# Reviewing substitutions in a nanobody against a Paenibacillus Se/S carrier-like protein

The target is a putative Se/S carrier protein-like domain-containing protein from Paenibacillus.

Target sequence: MNGTEAEEWLLAFDSTQHALRMEMLMDYLELDIDTCPTPAQITAGCALSIQFQPDDLEAVRTLIRTERIEIRGIFYKQDDQYIQLIESVEE

Starting nanobody, numbered sequentially along the chain: EVQLVESGGGLVQPGGSLRLSCAASGRTSSIYIMGWFRQAPGKGRELVASIISSDGSTYYPDSVEGRFTISRDNAKRMVYLQMNSLRAEDTAVYYCAALAPVGPNKLVWYWGQGTQVTVSS

Predicted structure:
Amino acid sequence: MNGTEAEEWLLAFDSTQHALRMEMLMDYLELDIDTCPTPAQITAGCALSIQFQPDDLEAVRTLIRTERIEIRGIFYKQDDQYIQLIESVEE
Amino acid sequence: EVQLVESGGGLVQPGGSLRLSCAASGRTSSIYIMGWFRQAPGKGRELVASIISSDGSTYYPDSVEGRFTISRDNAKRMVYLQMNSLRAEDTAVYYCAALAPVGPNKLVWYWGQGTQVTVSS
């Protein structure tokens, strides 16, 4: 697939509180982000997600770990489908 | 597309109270979250209260829990922040903010101009 579709990475949340905390942290670090409703393919309801750049994945993982942010998962969009990044070890 | 105008800031003594008001206009029916943020000199912007439009759920960080209350009046398109038991560390510029769509899958924060709250003896 082309790089444009692979560049849409999404951090999904079940908790509005954690979504807002994470948005503020990412914005403070000047990461290029967009907040959006969580796609229905991922979860139902009025959930929030944060779209971020693939190059920032390591910074995002670090924030989640150090700030103890509770997330639903990290996803990327490919061919109009969201594919969850599977993380086997917490750091 | 959403306009926010704050009022109610000022100088208050420690232990005192202050009520901030935020008038929303424009496409307010599309707002997902209303919130209050603050920014003290030399520090980053901090969320101090939020209310989810769909169910009225509220959130407060530990630093203000029990002292600050966000509320809304949908008929008047107003959001309020009641601040009680104020402390010197609450001194900051307070911003009303609204999270709302700009497109079908994109939400952005709209910001008010900010109102200064100073807690000083």

All structures and outcomes here are computed predictions, with no binding measurements behind them.

## I52P+L107I

With I52P+L107I, the nanobody ranks lower than the starting design. Its Ile52, in CDR2, originally rests against target Thr16. Its Leu107, in CDR3, forms a backbone hydrogen bond with target Thr35 and covers the strand from Thr35 to Pro37. The variant cannot be placed reliably, and either substitution could be responsible.

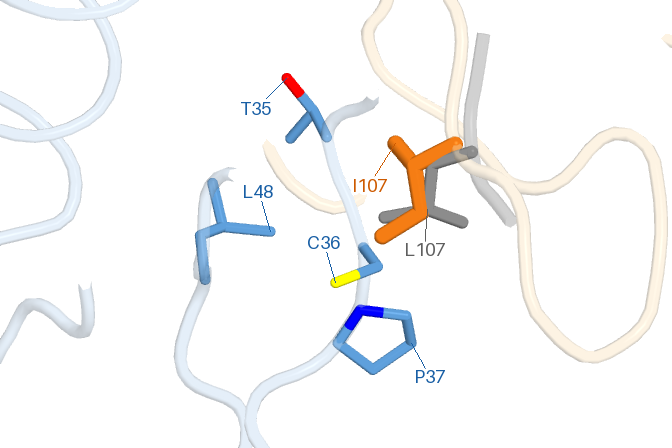
L107I beside target Thr35, Cys36, Pro37 and Leu48, with the old side chain gray, the new one orange and the target blue. These views use one predicted model apiece and draw its polar contacts as dashes; the description keeps to bonds found in a majority of the models.

## I52T+S57G

The CDR2 pair I52T+S57G leaves the ranking essentially unchanged, so the starting design remains the current lead. Thr52 meets target Thr16 as isoleucine does, and neither serine nor glycine at binder position 57 makes a lasting contact.

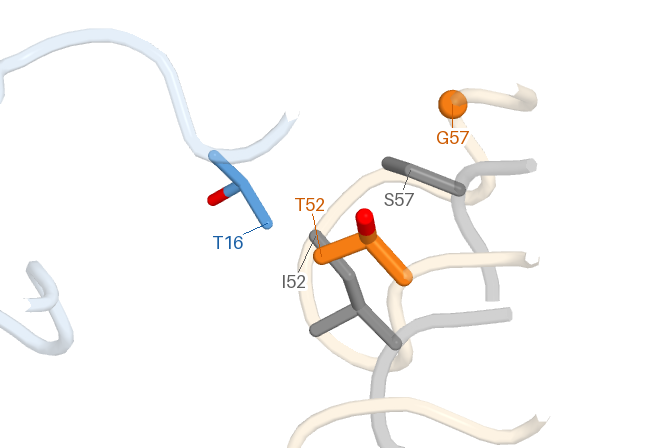
I52T+S57G near target Thr16.

## Y59P+L107N

Y59P+L107N is predicted to bind more weakly. It removes the CDR2 tyrosine that lies against target Gln17 and puts a polar amide in place of leucine at the target strand. No dependable pose emerges to separate their effects.

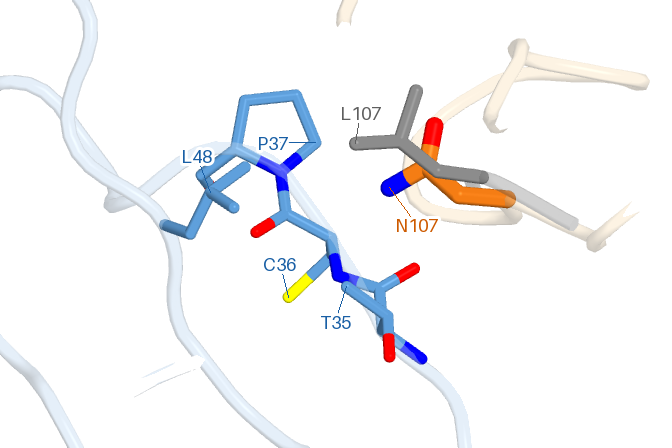
L107N overlaid on the earlier design's pose, with target Thr35 to Pro37 and Leu48.

## L107H

L107H alone weakens the modelled interaction. The variant's position on the target is uncertain, but a flat, polar imidazole plausibly fits target Cys36 and Pro37 less well than leucine does.

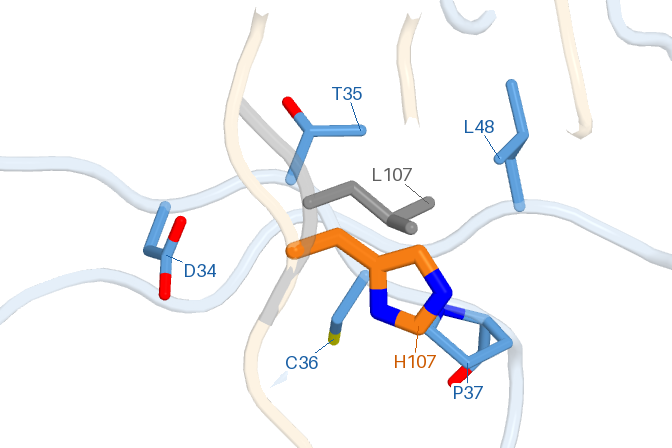
L107H beside target Asp34 to Pro37 and Leu48.

## S30D+Y32W

S30D+Y32W, in CDR1, ranks higher and becomes the current lead. Binder Tyr32 touches target Pro37, whereas Trp32 also reaches Cys46 and Leu48. The larger indole probably buries more of this nonpolar patch. Position 30 has no steady contact before or after, although a contribution from Asp30 cannot be excluded.

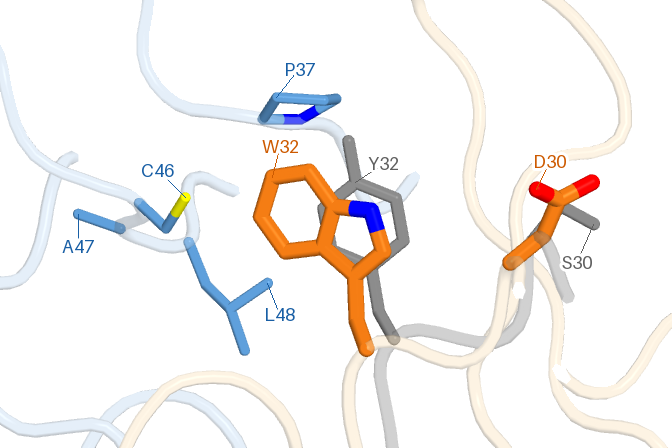
S30D+Y32W with target Pro37, Cys46, Ala47 and Leu48.

## Y59L+L107N

Adding Y59L+L107N makes the modelled interaction much weaker. In the current lead, Tyr59 lies against target Thr16 and Gln17, while Leu107 holds the strand. The variant has no trustworthy pose. Since L107N again accompanies the change at 59, the value of the tyrosine itself stays unresolved.

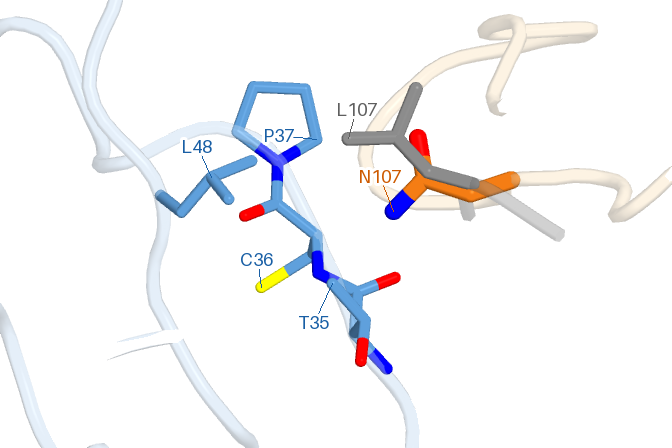
L107N superimposed on the earlier design's pose, next to target Thr35 to Pro37 and Leu48.

## L107P

The L107P variant ranks far lower, and its placement is unreliable. Proline lacks an amide hydrogen and restricts the backbone, so it may disrupt the pairing with target Thr35 as well as giving up leucine's side-chain reach.

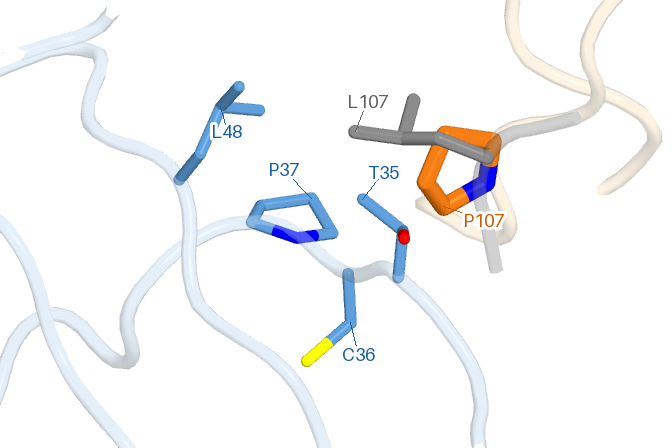
L107P laid over the earlier design's pose, with target Thr35 to Pro37 and Leu48.

## S50F

With S50F, the nanobody is predicted to bind much more tightly, and this variant takes over as the current lead. Ser50, in CDR2, only grazes target Leu20. Phe50 lies across Thr16, Gln17 and Leu20, apparently filling space beside the target helix that serine leaves open. Framework Leu47 loses its own contact with Leu20, a cost the new ring seems to outweigh.

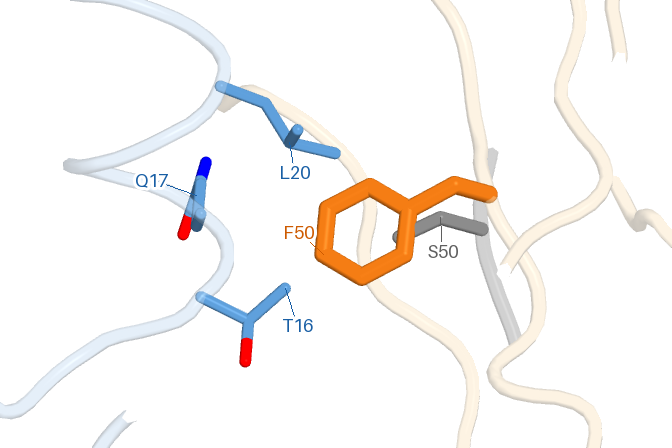
S50F against target Thr16, Gln17 and Leu20.

## F50S+L107Y

F50S+L107Y ranks far below the current lead. The nanobody leaves its helix and strand contacts for a different pose, in which Ser50 hydrogen-bonds to the backbone of target Leu85. Tyr107 pairs with the backbone of target Ala6, touches Pro54 and hydrogen-bonds to Asp55. These contacts belong to another docking arrangement and say little about the original site.

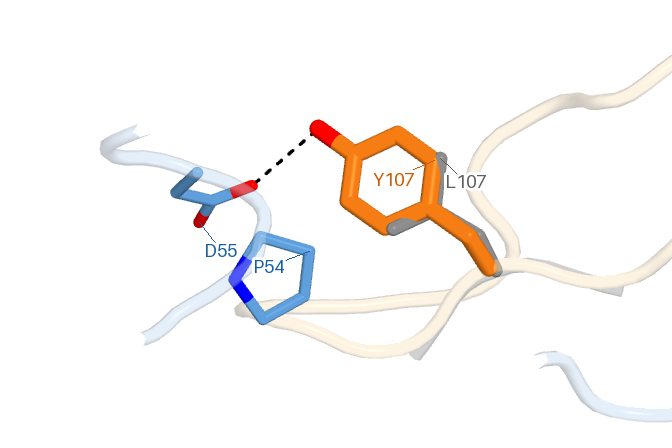
L107Y near target Pro54 and Asp55, with the old binder laid onto the new pose.

## W32K+I33Y

After W32K+I33Y in CDR1, the modelled interaction is far weaker. In the current lead, Trp32 covers target Pro37, Ala47 and Leu48, and Ile33 touches target Leu20. A charge on that nonpolar patch or a bulky ring against the helix could each be harmful, but the pose is too uncertain to tell.

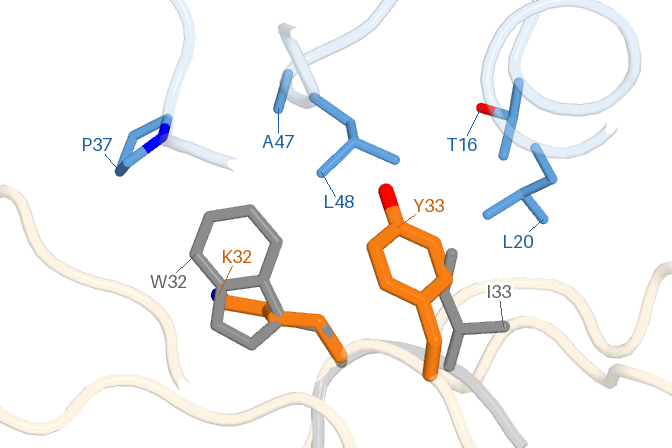
W32K+I33Y with target Thr16, Leu20, Pro37, Ala47 and Leu48.

## K106N

The single CDR3 substitution K106N is predicted to bind much more weakly. Lys106 lies along target Asp34 and forms a salt bridge with it. The shorter, neutral asparagine only brushes Asp34, Thr35 and Pro37, which suggests that lysine's charge and reach matter here.

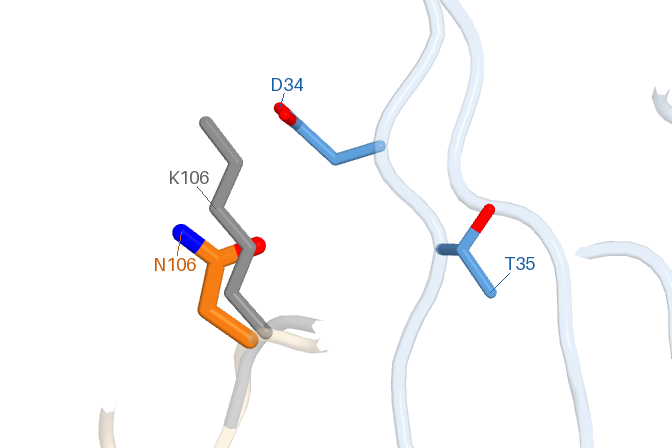
K106N beside target Asp34 and Thr35.

## N105M+W109I

N105M+W109I, also in CDR3, ranks much lower and yields no reliable pose. Binder Asn105 only skims the target strand, but Trp109 rests on target Leu20 and hydrogen-bonds to Glu23. Isoleucine lacks both the broad ring and its hydrogen-bond donor, making W109I the likelier cause, though it is not tested alone.

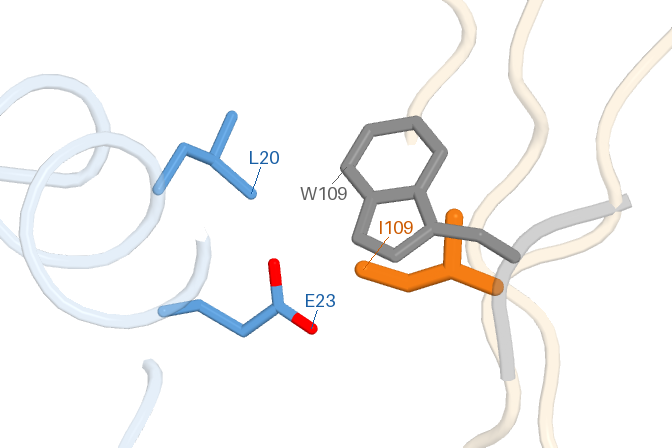
W109I near target Leu20 and Glu23.

## L107Y

With L107Y on its own, the modelled interaction weakens sharply. Tyr107 keeps the backbone bond to target Thr35 and the contacts that leucine makes with Thr35, Cys36, Pro37 and Leu48 in the current lead. The losses are nearby: binder Trp32 no longer rests on Pro37, nor Lys106 on Asp34. The larger ring may be displacing its neighbors.

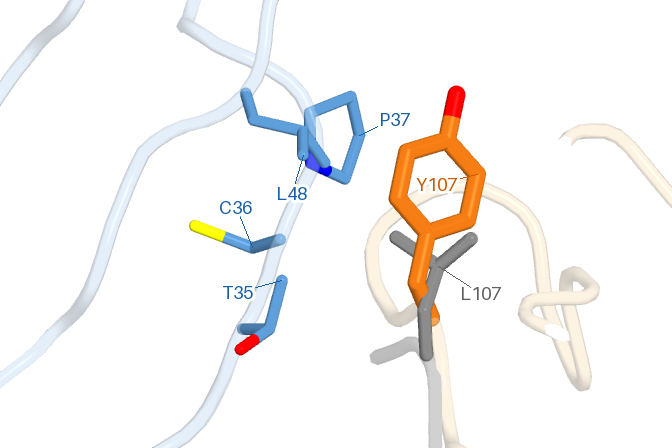
L107Y against target Thr35 to Pro37 and Leu48.

## N105W+L107M

The N105W+L107M variant is predicted to bind far more weakly. Trp105 gains a contact with target Pro39, where asparagine only skims the strand. Met107 keeps the backbone bond and strand contacts but misses target Leu48, and binder Lys106 stops lying against Asp34. The added contact does not appear to repay these losses, which could stem from either substitution.

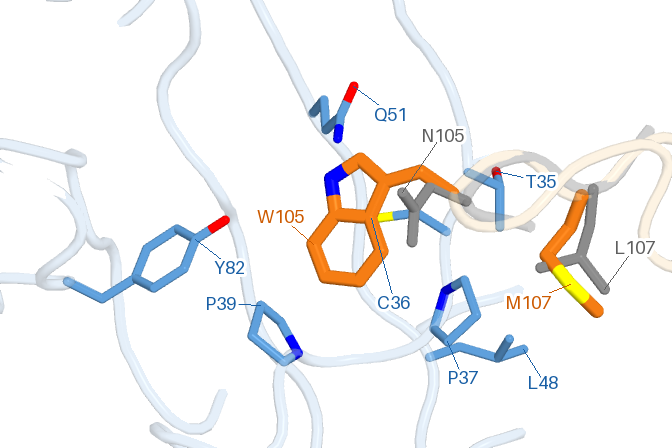
N105W+L107M with target Thr35 to Pro37, Pro39, Leu48, Gln51 and Tyr82.

## L107K

L107K ranks far lower. No pose is well supported, but lysine would probably carry its charge into the largely nonpolar site that leucine occupies by target Cys36, Pro37 and Leu48.

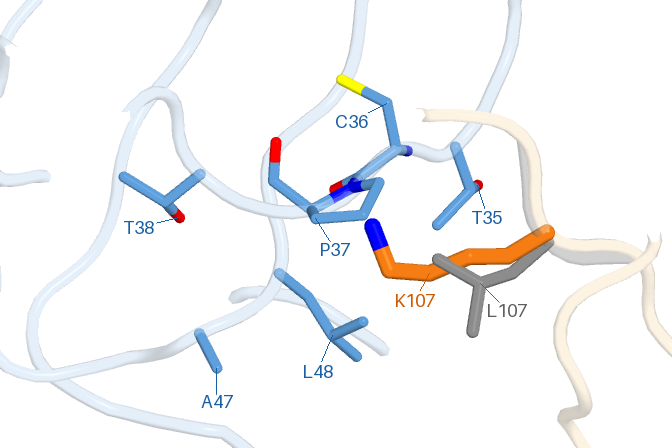
L107K overlaid on the earlier design's pose, with target Thr35 to Thr38, Ala47 and Leu48.

## N105A+L107G

For N105A+L107G, the modelled interaction is much weaker and the docking uncertain. Glycine removes the side chain that covers the target strand and Leu48, and may loosen CDR3. Alanine replaces only a marginal contact, but its share of the loss is unknown.

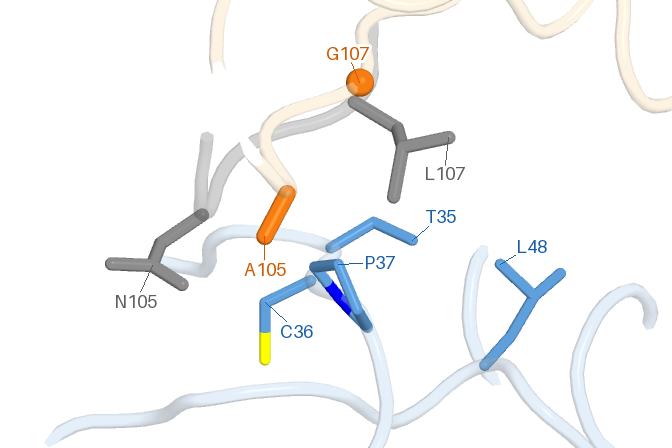
N105A+L107G superimposed on the earlier design's pose, near target Thr35 to Pro37 and Leu48.

## I52T+S57E

I52T+S57E ranks higher and becomes the current lead. Thr52 has a lighter contact with target Thr16 than isoleucine does, and Glu57 just reaches the same residue, where serine makes no steady contact. These contacts do not explain the gain. The earlier I52T+S57G result points tentatively to Glu57, but it comes from a different background.

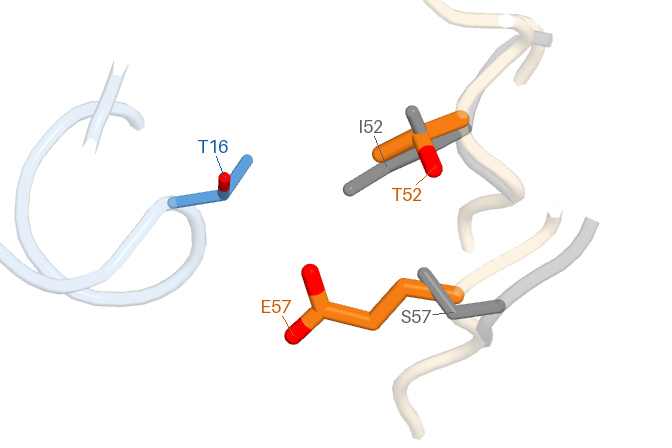
I52T+S57E beside target Thr16.

## The resulting design

The best design carries S30D+Y32W+S50F+I52T+S57E. It ranks far higher than the start, and its interface is predicted with confidence.

Final sequence: EVQLVESGGGLVQPGGSLRLSCAASGRTSDIWIMGWFRQAPGKGRELVAFITSSDGETYYPDSVEGRFTISRDNAKRMVYLQMNSLRAEDTAVYYCAALAPVGPNKLVWYWGQGTQVTVSS

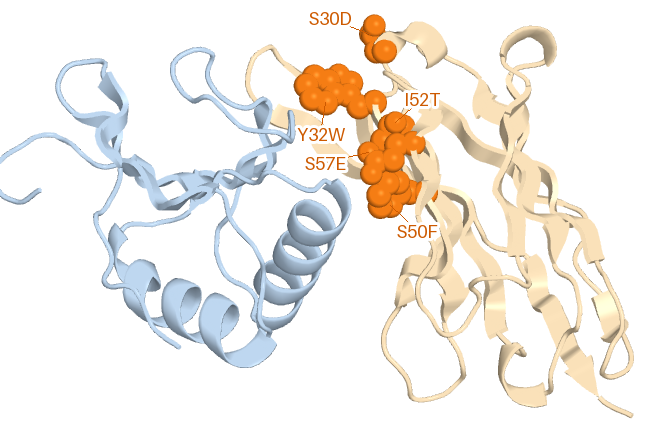
The whole final complex, with the target pale blue, the binder pale orange and the side chains that differ from the start as orange spheres.

## What the target wants

Along the target helix, the predictions favor broad hydrophobic cover. Binder Phe50 spans Thr16, Gln17 and Leu20, and gives the clearest gain from a single substitution. Ile33 and Trp109 also meet Leu20, with Trp109 hydrogen-bonding to Glu23. Tyr59 hydrogen-bonds to Gln17 and framework Phe37 touches Met24, although none of these supporting residues is tested alone.

At the target strand, they favor a positive charge at binder position 106 facing Asp34, and leucine at 107, paired by its backbone to Thr35. Every variant that replaces Leu107 ranks lower, including the single substitutions to histidine, proline, tyrosine and lysine. The adjoining patch of target Pro37, Ala47 and Leu48 appears to suit a large aromatic at binder position 32, with Leu99 also covering Leu48.

The predictions argue against shrinking Phe50, neutralizing Lys106, or bringing charge, extra bulk or proline to position 107. Binder positions 30, 52 and 57 have little contact with the target in the final design and accept polar or acidic residues in the combinations carried forward.